Designing a nanobody against GlcG

The target is GlcG, a bacterial protein of the glc operon, and the sequence used here may represent just one domain of it.

Target sequence: MDYTRTVHDLTLIAAQTLIDYGLQLATERNVKISIAIADRAGALLAFLRMDDAPMVTIDVAIGKAHSAALLNAPSKQFEDFINTGITSMVTTPNILPLQGGVPVIHKDHVVGAVGISGASGYVDNEIATILADYVK

Starting nanobody: EVQLQESGGGLVQAGGSLRLSCAASGRTFSSYWMGWFRQAPGKEREFVAEIDKSGDNTYYADSVKGRFTISRDNAKNTVYLQMNSLKPEDTAVYYCAAILEGYGAPAYWGQGTQVTVSS

Structure prediction before any mutation:
């Protein structure tokens, strides 16, 4: 019986790569965003706030990344639950039910998550999805 | 609070054009990003277009890029969606929305206007 197990977590180098690519994607779309990269437990690994991104995007991007890691699913899933009438889902602890958080999956393991805030939810989620798919 | 009212929907032949308007009343219109969304029967509501507070930056779903143009007039508290080269696939109820900056979520919705594109 083993009392421990090995898990795979996103490295800082991978997180920085995702931040650099996220900055490129935001520039191409002419949006001002915050980018949060979390590990598999939802703890922050790396963060960037573009100049002129609203201050509220700091905690929102971090919350989206945290939520996606905890859910092992896009944060959009909870936004959709609530928008289709399952409003009790707002009481779920430590979940920010706003789209724009996407788990990073590498070789069938959830290794971290991306959170994007500063554009519409649609654009945030598009960028988060592209970033999360970059590390497959 | 913001109250939103869409107008300009209707029946149009494929290849035709329509211009939707969304009039806002209530609190500061110029403080919101504005967007258009649509919902076809049996489908989930989907993003169409959005425009930032100043009107300087616009964003479009891939399915409408090059055909639709969003604009706003902050003096008239109105946002517009010019829809050109319409296709039967564009048939839907179109909703105007006011979007909270930073959160990205629509805070206020209009009642919707039907757009029907006949082949």
């Amino acid at each position: 019986m083993d009392y421990t197990r090995t898990v795979h977590d996103l490295t800082l180098i991978a997180a920085q790569t995702l931040i650099d690519y996220g900055l490129q994607l935001a520039t191409e779309r002419n949006v001002k965003i915050s980018i949060a990269i979390a590990d598999r437990a939802g703890a922050l690994l790396a963060f960037l706030r573009m100049d002129d991104a609203p201050m509220v995007t700091i905690d929102v991007a971090i919350g989206k990344a945290h939520s996606a890691a905890l859910l092992n699913a896009p944060s959009k899933q909870f936004e959709d639950f609530i928008n289709t009438g399952i409003t009790s889902m707002v009481t779920t602890p430590n979940i920010l039910p706003l789209q724009g958080g996407v788990p990073v999956i590498h070789k069938d393991h959830v290794v971290g998550a991306v959170g994007i805030s500063g554009a519409s939810g649609y654009v945030d989620n598009e960028i988060a999805t592209i970033l999360a798919d970059y590390v497959k | 609070e913001v109250q939103l009212q869409e107008s300009g929907g209707g029946l149009v032949q494929a290849g035709g054009s329509l211009r939707l308007s969304c009039a806002a009343s209530g609190r500061t219109f110029s403080s919101y990003w504005m967007g258009w969304f649509r919902q076809a029967p049996g489908k989930e509501r989907e993003f169409v277009a959005e425009i930032d507070k100043s009107g300087d930056n616009t964003y479009y779903a891939d399915s409408v890029k090059g055909r639709f143009t969003i604009s706003r007039d902050n003096a008239k508290n109105t946002v517009y969606l010019q829809m050109n080269s319409l296709k039967p696939e564009d048939t839907a109820v179109y909703y105007c929305a006011a979007i909270l900056e930073g959160y990205g979520a629509p805070a206020y919705w209009g009642q919707g206007t039907q757009v029907t594109v006949s082949s």

The site centres on the target's residues S117 to V123, which run from a strand through a loop into a helix. Around them lie its loop residues N30, V31, P54 and L98 and its helical residues V56 and V60. Numbering is sequential along each chain and follows no antibody scheme.

All structures and binding outcomes here are predictions, with no affinity measurements behind them. Each mutant is made from the best nanobody so far, called the incumbent, and its changes are kept only if it beats that design.

1. Q: The binder's Y59, in CDR2, hydrogen-bonds to the backbone of target N30 and packs against target V31 and V123. Its G104, in CDR3, makes a backbone-to-backbone hydrogen bond with target G121. What follows from Y to S at position 59 with G to E at position 104? A: Predicted affinity falls, and no reliable complex emerges. Losing the ring or crowding the backbone bond could be responsible, but the pair cannot tell us which.

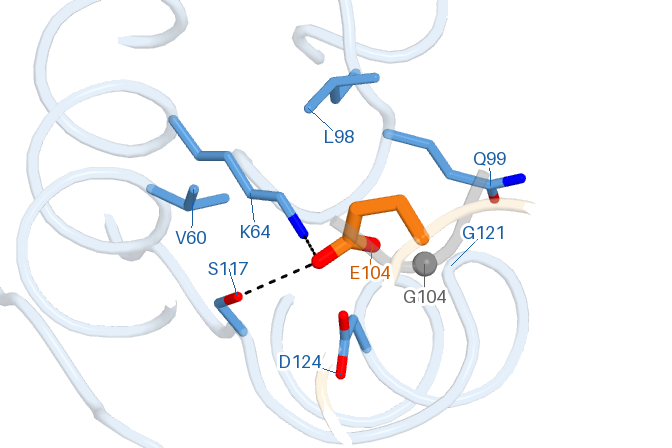
G to E at position 104 near target K64, L98 and G121, with the old side chain gray, the new one orange and target residues blue. Throughout, dashed lines are the polar contacts of just the one model drawn; the text follows the consensus of the predictions, so the two can differ.

2. Q: The backbone of binder G102, in CDR3, hydrogen-bonds to target S117. What does G to D at position 102 do? A: The change is predicted to be harmful, leaving the binding arrangement uncertain. A loop lying this close to the target may have no room for a side chain.

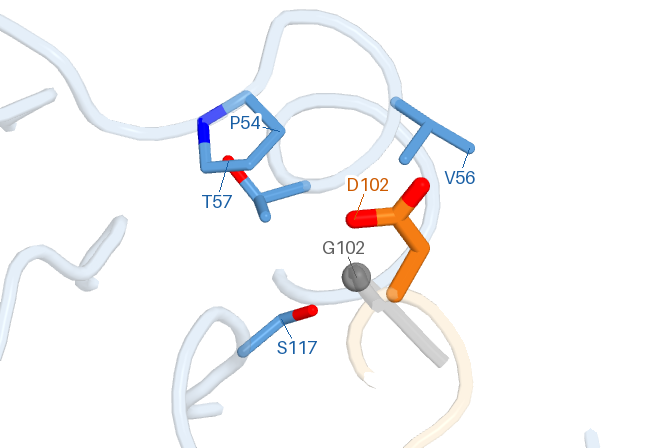
G to D at position 102, with target P54, V56, T57 and S117.

3. Q: Binder E101, also in CDR3, rests against target P54. How does E to I at position 101 fare? A: It is predicted to be harmless but no help, so the incumbent stays. I101 lies against target G118 and A119 instead, while binder E44 and I99 pick up contacts with target T84 and S120, respectively. The charge at 101 seems dispensable.

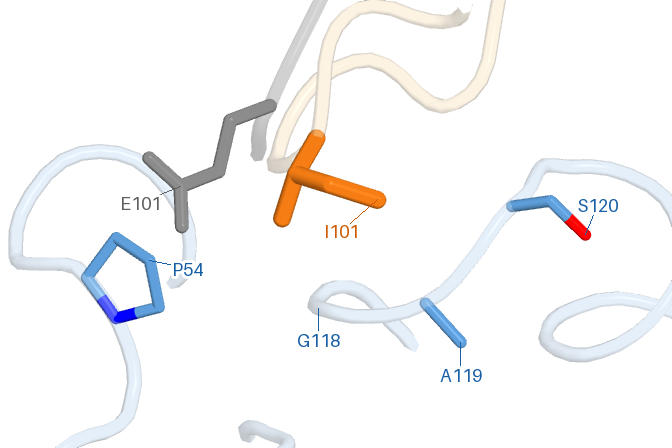
E to I at position 101, with target P54, G118, A119 and S120.

4. Q: Binder Y103 sits against the target's hydrophobic V56, V60 and L98, while neighbouring G104 bonds to the backbone of target G121. What about Y to F at position 103 with G to N at position 104? A: This mutant is less likely to bind, by the model, and has no dependable placement. Phenylalanine keeps the ring, so the added side chain at 104 is the likelier cause, though the pair does not isolate it.

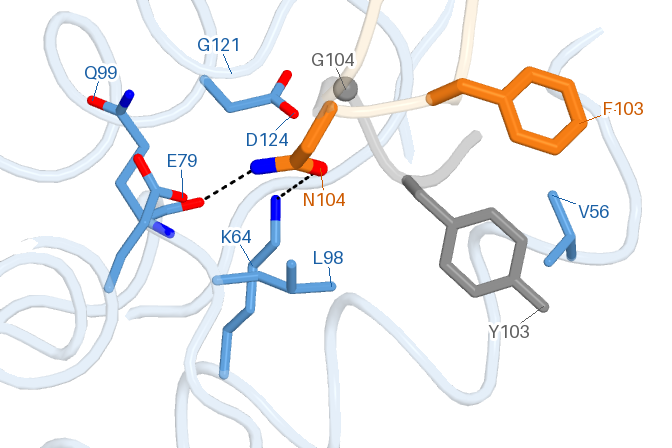
Y to F at position 103 and G to N at position 104, with target V56, L98 and G121.

5. Q: Binder N57, in CDR2, hydrogen-bonds to target N30. What is the effect of N to D at position 57? A: Predicted affinity falls, and the complex becomes uncertain. Aspartate has nearly the same shape but is charged and cannot normally donate a hydrogen bond, which may matter here.

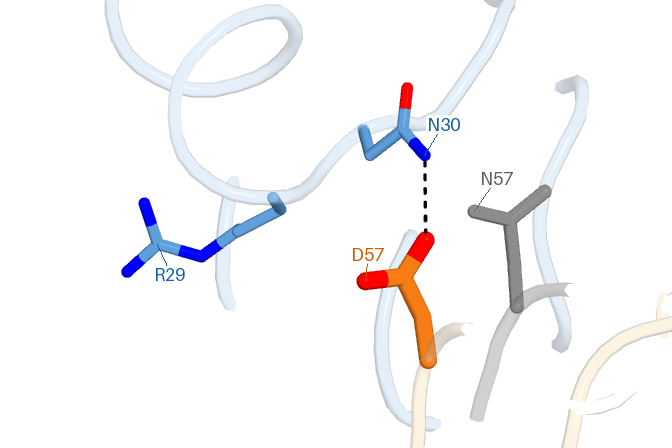
N to D at position 57, with target R29 and N30.

6. Q: Binder W33, in CDR1, leans on target A119. What happens with W to D at position 33? A: The model makes binding less likely and finds no convincing fit. A small charged group probably cannot cover the target's loop as the broad indole ring does.

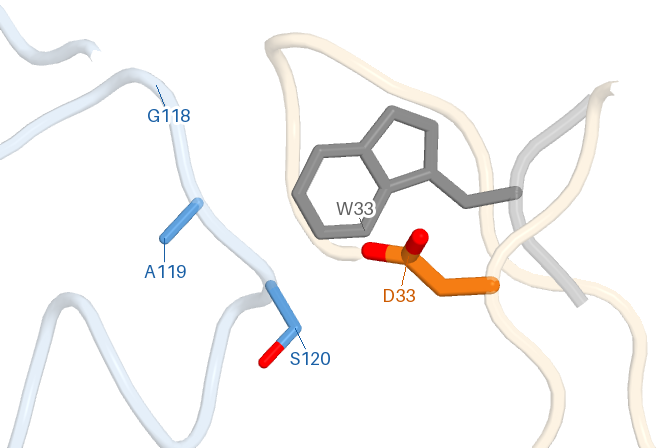
W to D at position 33, with target G118, A119 and S120.

7. Q: Binder G104 pairs its backbone with that of target G121. What does G to N at position 104 do alone? A: It is predicted to be harmful, with no reliable complex. Glycine's small size or backbone freedom probably permits the close approach. This change could account for mutant 4, leaving the value of phenylalanine at 103 unknown.

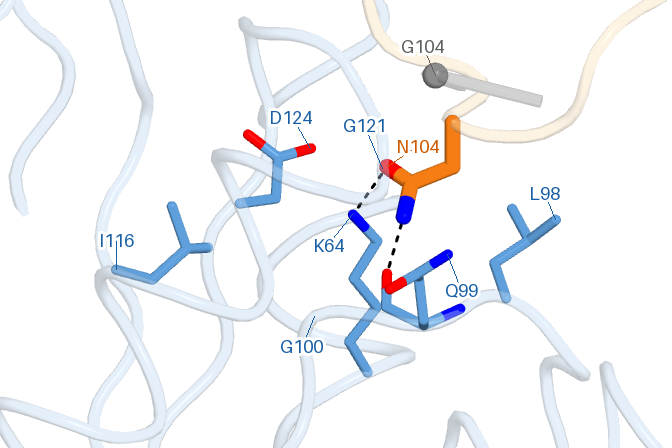
G to N at position 104, with target K64, L98, G121 and D124.

8. Q: Binder E50, in CDR2, packs against target S120 and hydrogen-bonds to both its side chain and backbone, while binder N57 bonds to target N30. What comes of E to D at position 50 with N to S at position 57? A: Predicted affinity rises sharply, and this mutant becomes the incumbent. D50 keeps a hydrogen bond to S120, and S57 bonds to the backbone of target R29. Shorter side chains may let CDR2 settle closer, though neither change can take sole credit. Binder E44 and I99 also reach target T84 and S120, but they do so in mutant 3 without benefit.

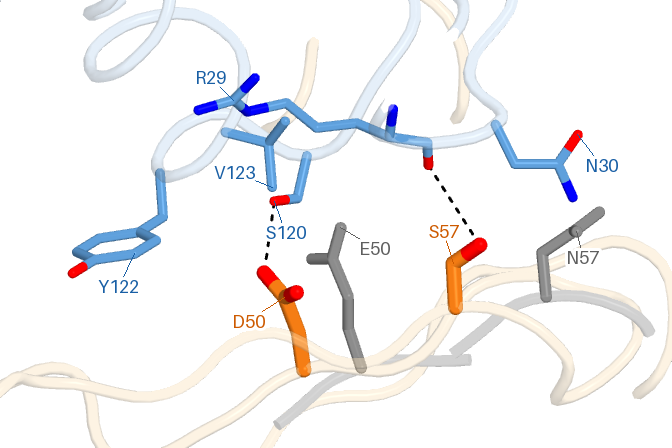
E to D at position 50 and N to S at position 57, with target R29, N30 and S120.

9. Q: In the new incumbent, binder W33 touches target V31, A119 and S120. How does W to D at position 33 play out in this setting? A: It is predicted to be very harmful, and no trustworthy arrangement remains. As in mutant 6, the likely cost is trading a large packing surface for a charge.

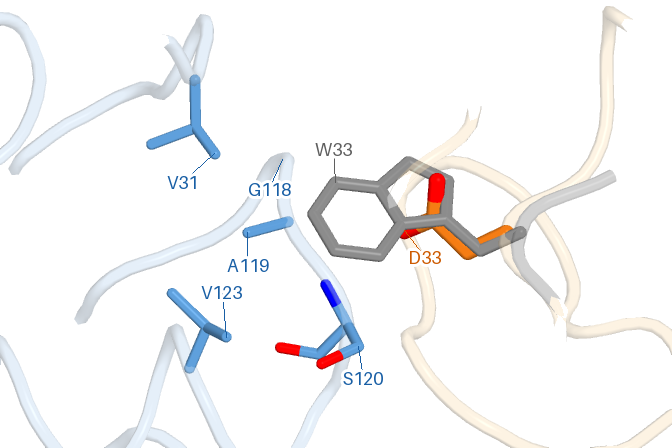
W to D at position 33, with target V31, A119, S120 and V123.

10. Q: Binder D50 hydrogen-bonds to target S120. What does D to S at position 50 bring? A: Predicted affinity falls steeply. S50 still bonds to S120, binder S57 gains a bond to target N30, and binder Y59 gains contact with target V31. Binder E44, however, comes near the like-charged target D80. That repulsion may contribute, but the contacts do not fully explain so large a drop.

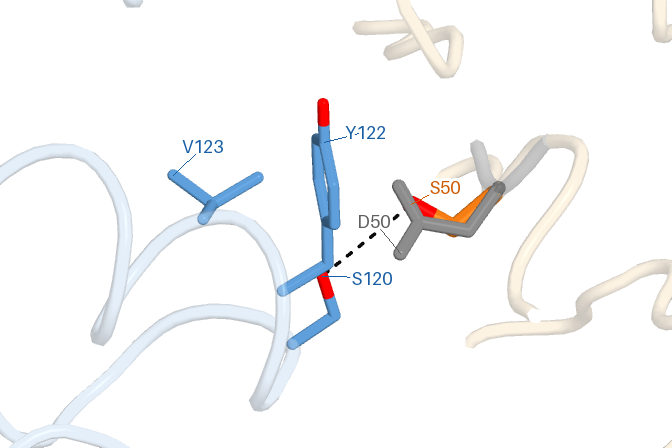
D to S at position 50, with target S120, Y122 and V123.

11. Q: Binder S57 hydrogen-bonds to the backbone of target R29. What is the result of S to Y at position 57? A: The change is predicted to be helpful and joins D50 in the new incumbent. Y57 hydrogen-bonds to R29 and packs against both R29 and target V123. Binder W33 gains contact with V123, and framework F37 with target Y122. Binder Y59 gives up a bond to the R29 backbone but reaches target E126. Tyrosine probably suits this spot because it offers a flat ring for packing along with a polar tip.

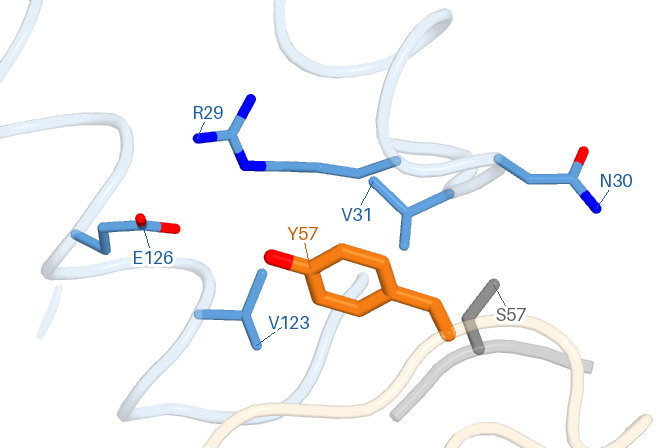
S to Y at position 57, with target R29, N30, V123 and E126.

12. Q: Binder Y57 bonds to target R29 and lies against R29 and V123, while binder A105, in CDR3, only grazes target L98. What about Y to Q at position 57 with A to I at position 105? A: By the model, this mutant is much less likely to bind. Q57 touches target R29 and N30 but lacks the hydrogen bond and the V123 contact, and I105 still only brushes L98. The binder's Y60 backbone gains a bond to target Y122, while its F37 and Y59 lose target Y122 and E126, respectively. Losing the ring is a plausible cause, though I105 may share the blame.

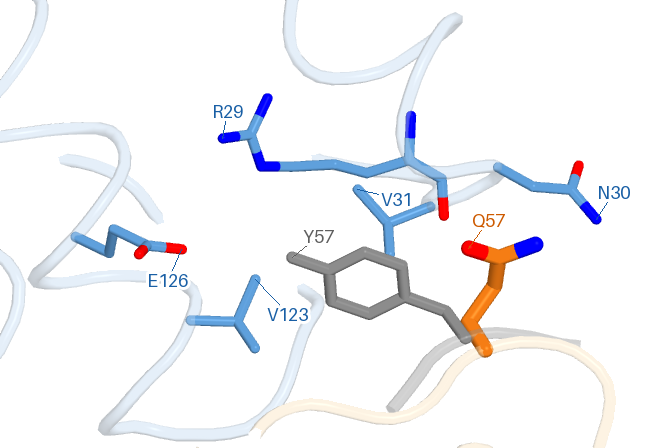
Y to Q at position 57, with target R29, N30 and V123.

13. Q: Binder Y59 now rests on target Y122, V123 and E126, and the backbone of binder G102 bonds to target S117. What follows from Y to P at position 59 with G to L at position 102? A: Predicted affinity falls a long way, with no credible complex. Proline removes the aromatic ring and may distort the backbone, while leucine may crowd CDR3. Either could suffice.

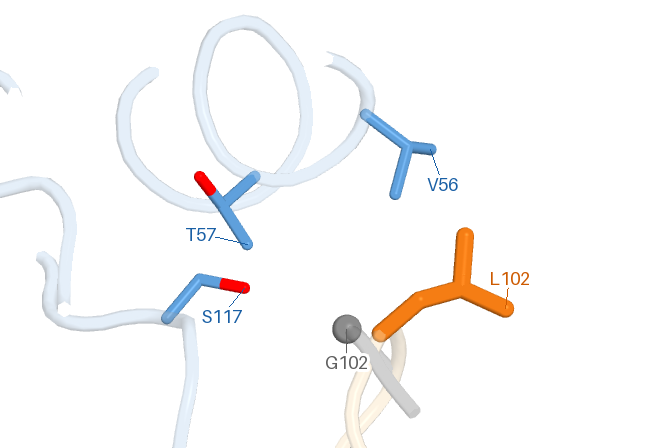
G to L at position 102, with target V56, T57 and S117.

14. Q: Binder D50 makes its hydrogen bond to target S120. What does D to E at position 50, restoring the starting residue, do alongside Y57? A: The reversal is predicted to be very harmful. E50 bonds to and packs against S120, but binder W33 loses target V123, Y57 loses its bond to target R29, and Y59 loses target Y122. One extra methylene seems to push these rings out of place, which suggests that D50 also contributes in mutant 8.

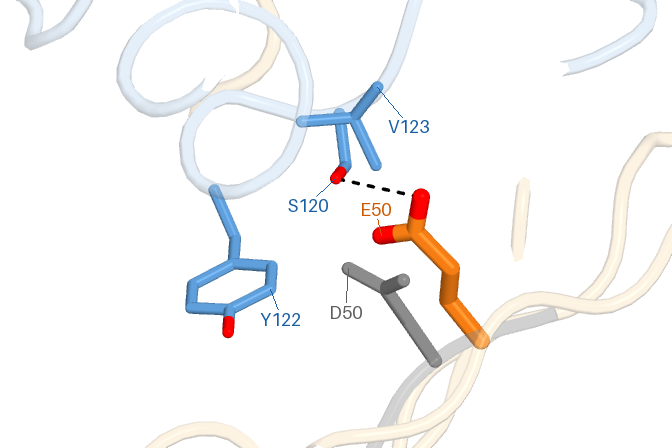
D to E at position 50, with target S120, Y122 and V123.

15. Q: Binder G102 meets target S117 through a backbone hydrogen bond. How does G to L at position 102 fare alone? A: Binding becomes far less likely, by the model, and the nanobody has no clear placement. This could explain mutant 13 by itself. Since charged and hydrophobic replacements both do poorly, the limit is probably space or backbone shape.

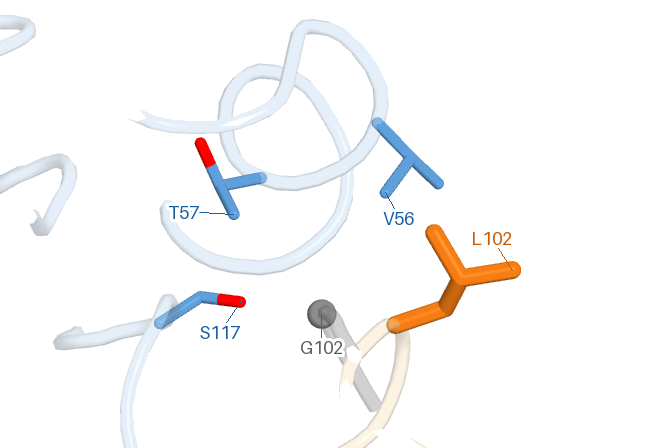
G to L at position 102, with target V56, T57 and S117.

16. Q: Binder G104 retains its backbone bond with target G121. What happens with G to Y at position 104? A: Predicted affinity falls sharply, and no dependable complex forms. Like asparagine, the ring probably prevents the two backbones from meeting.

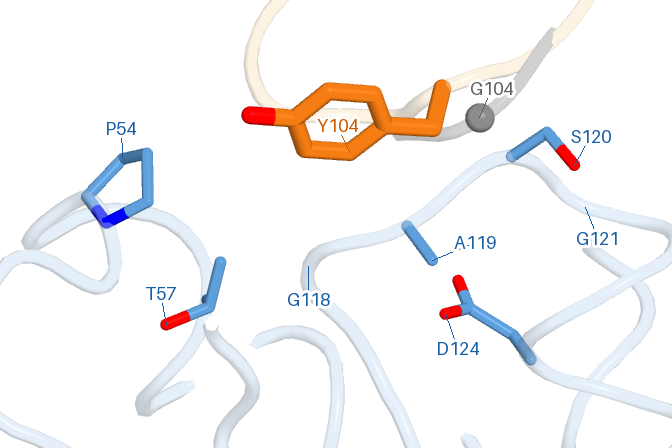
G to Y at position 104, with target A119, S120, G121 and D124.

17. Q: Binder D50 bonds to target S120, and binder Y57 engages target R29 and V123. What comes of D to I at position 50 with Y to R at position 57? A: The pair is predicted to be very harmful, leaving the fit unresolved. Isoleucine's side chain cannot hydrogen-bond to S120, and arginine may repel R29, but their effects cannot be separated.

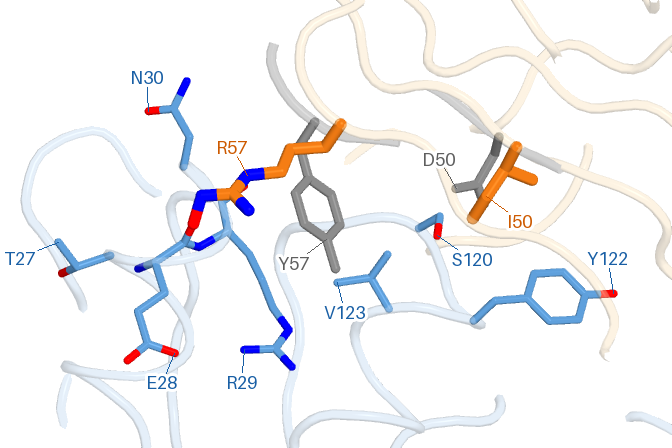
D to I at position 50 and Y to R at position 57, with target R29, S120 and V123.

The best design is mutant 11, which differs from the start by E to D at position 50 and N to Y at position 57. Its predicted affinity is far higher than the starting nanobody's, though confidence in the modelled interface is only moderate.

Final nanobody: EVQLQESGGGLVQAGGSLRLSCAASGRTFSSYWMGWFRQAPGKEREFVADIDKSGDYTYYADSVKGRFTISRDNAKNTVYLQMNSLKPEDTAVYYCAAILEGYGAPAYWGQGTQVTVSS

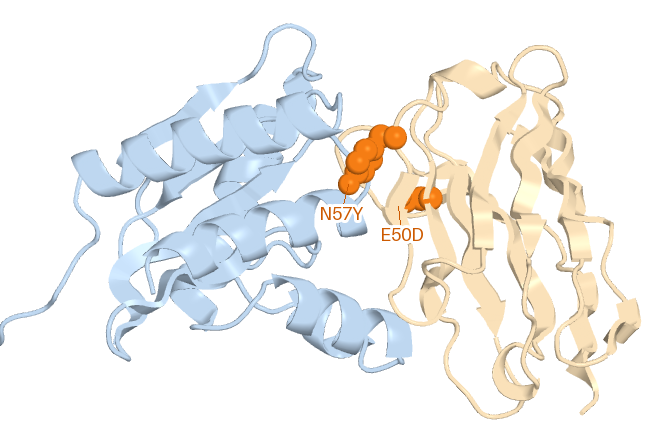
The whole final complex, with the target pale blue, the binder pale orange and the side chains that differ from the start as orange spheres.

For this target, the predictions favor a short acidic side chain at binder position 50, facing target S120, and tyrosine at 57, against target R29 and V123. They favor keeping tryptophan at 33 over the target's A119 loop, and glycines at 102 and 104, whose backbones bond to target S117 and G121.

Other aromatic residues complete the interface: binder F37, F47 and Y59 meet target Y122, and binder Y103 covers target V56, V60 and L98. None is changed alone, so their individual worth is less certain. Position 101 accepts glutamate or isoleucine. The predictions argue against adding side chains at 102 or 104, placing aspartate at 33 or 57, and replacing D50 with glutamate or serine, even though both keep a hydrogen bond to the target.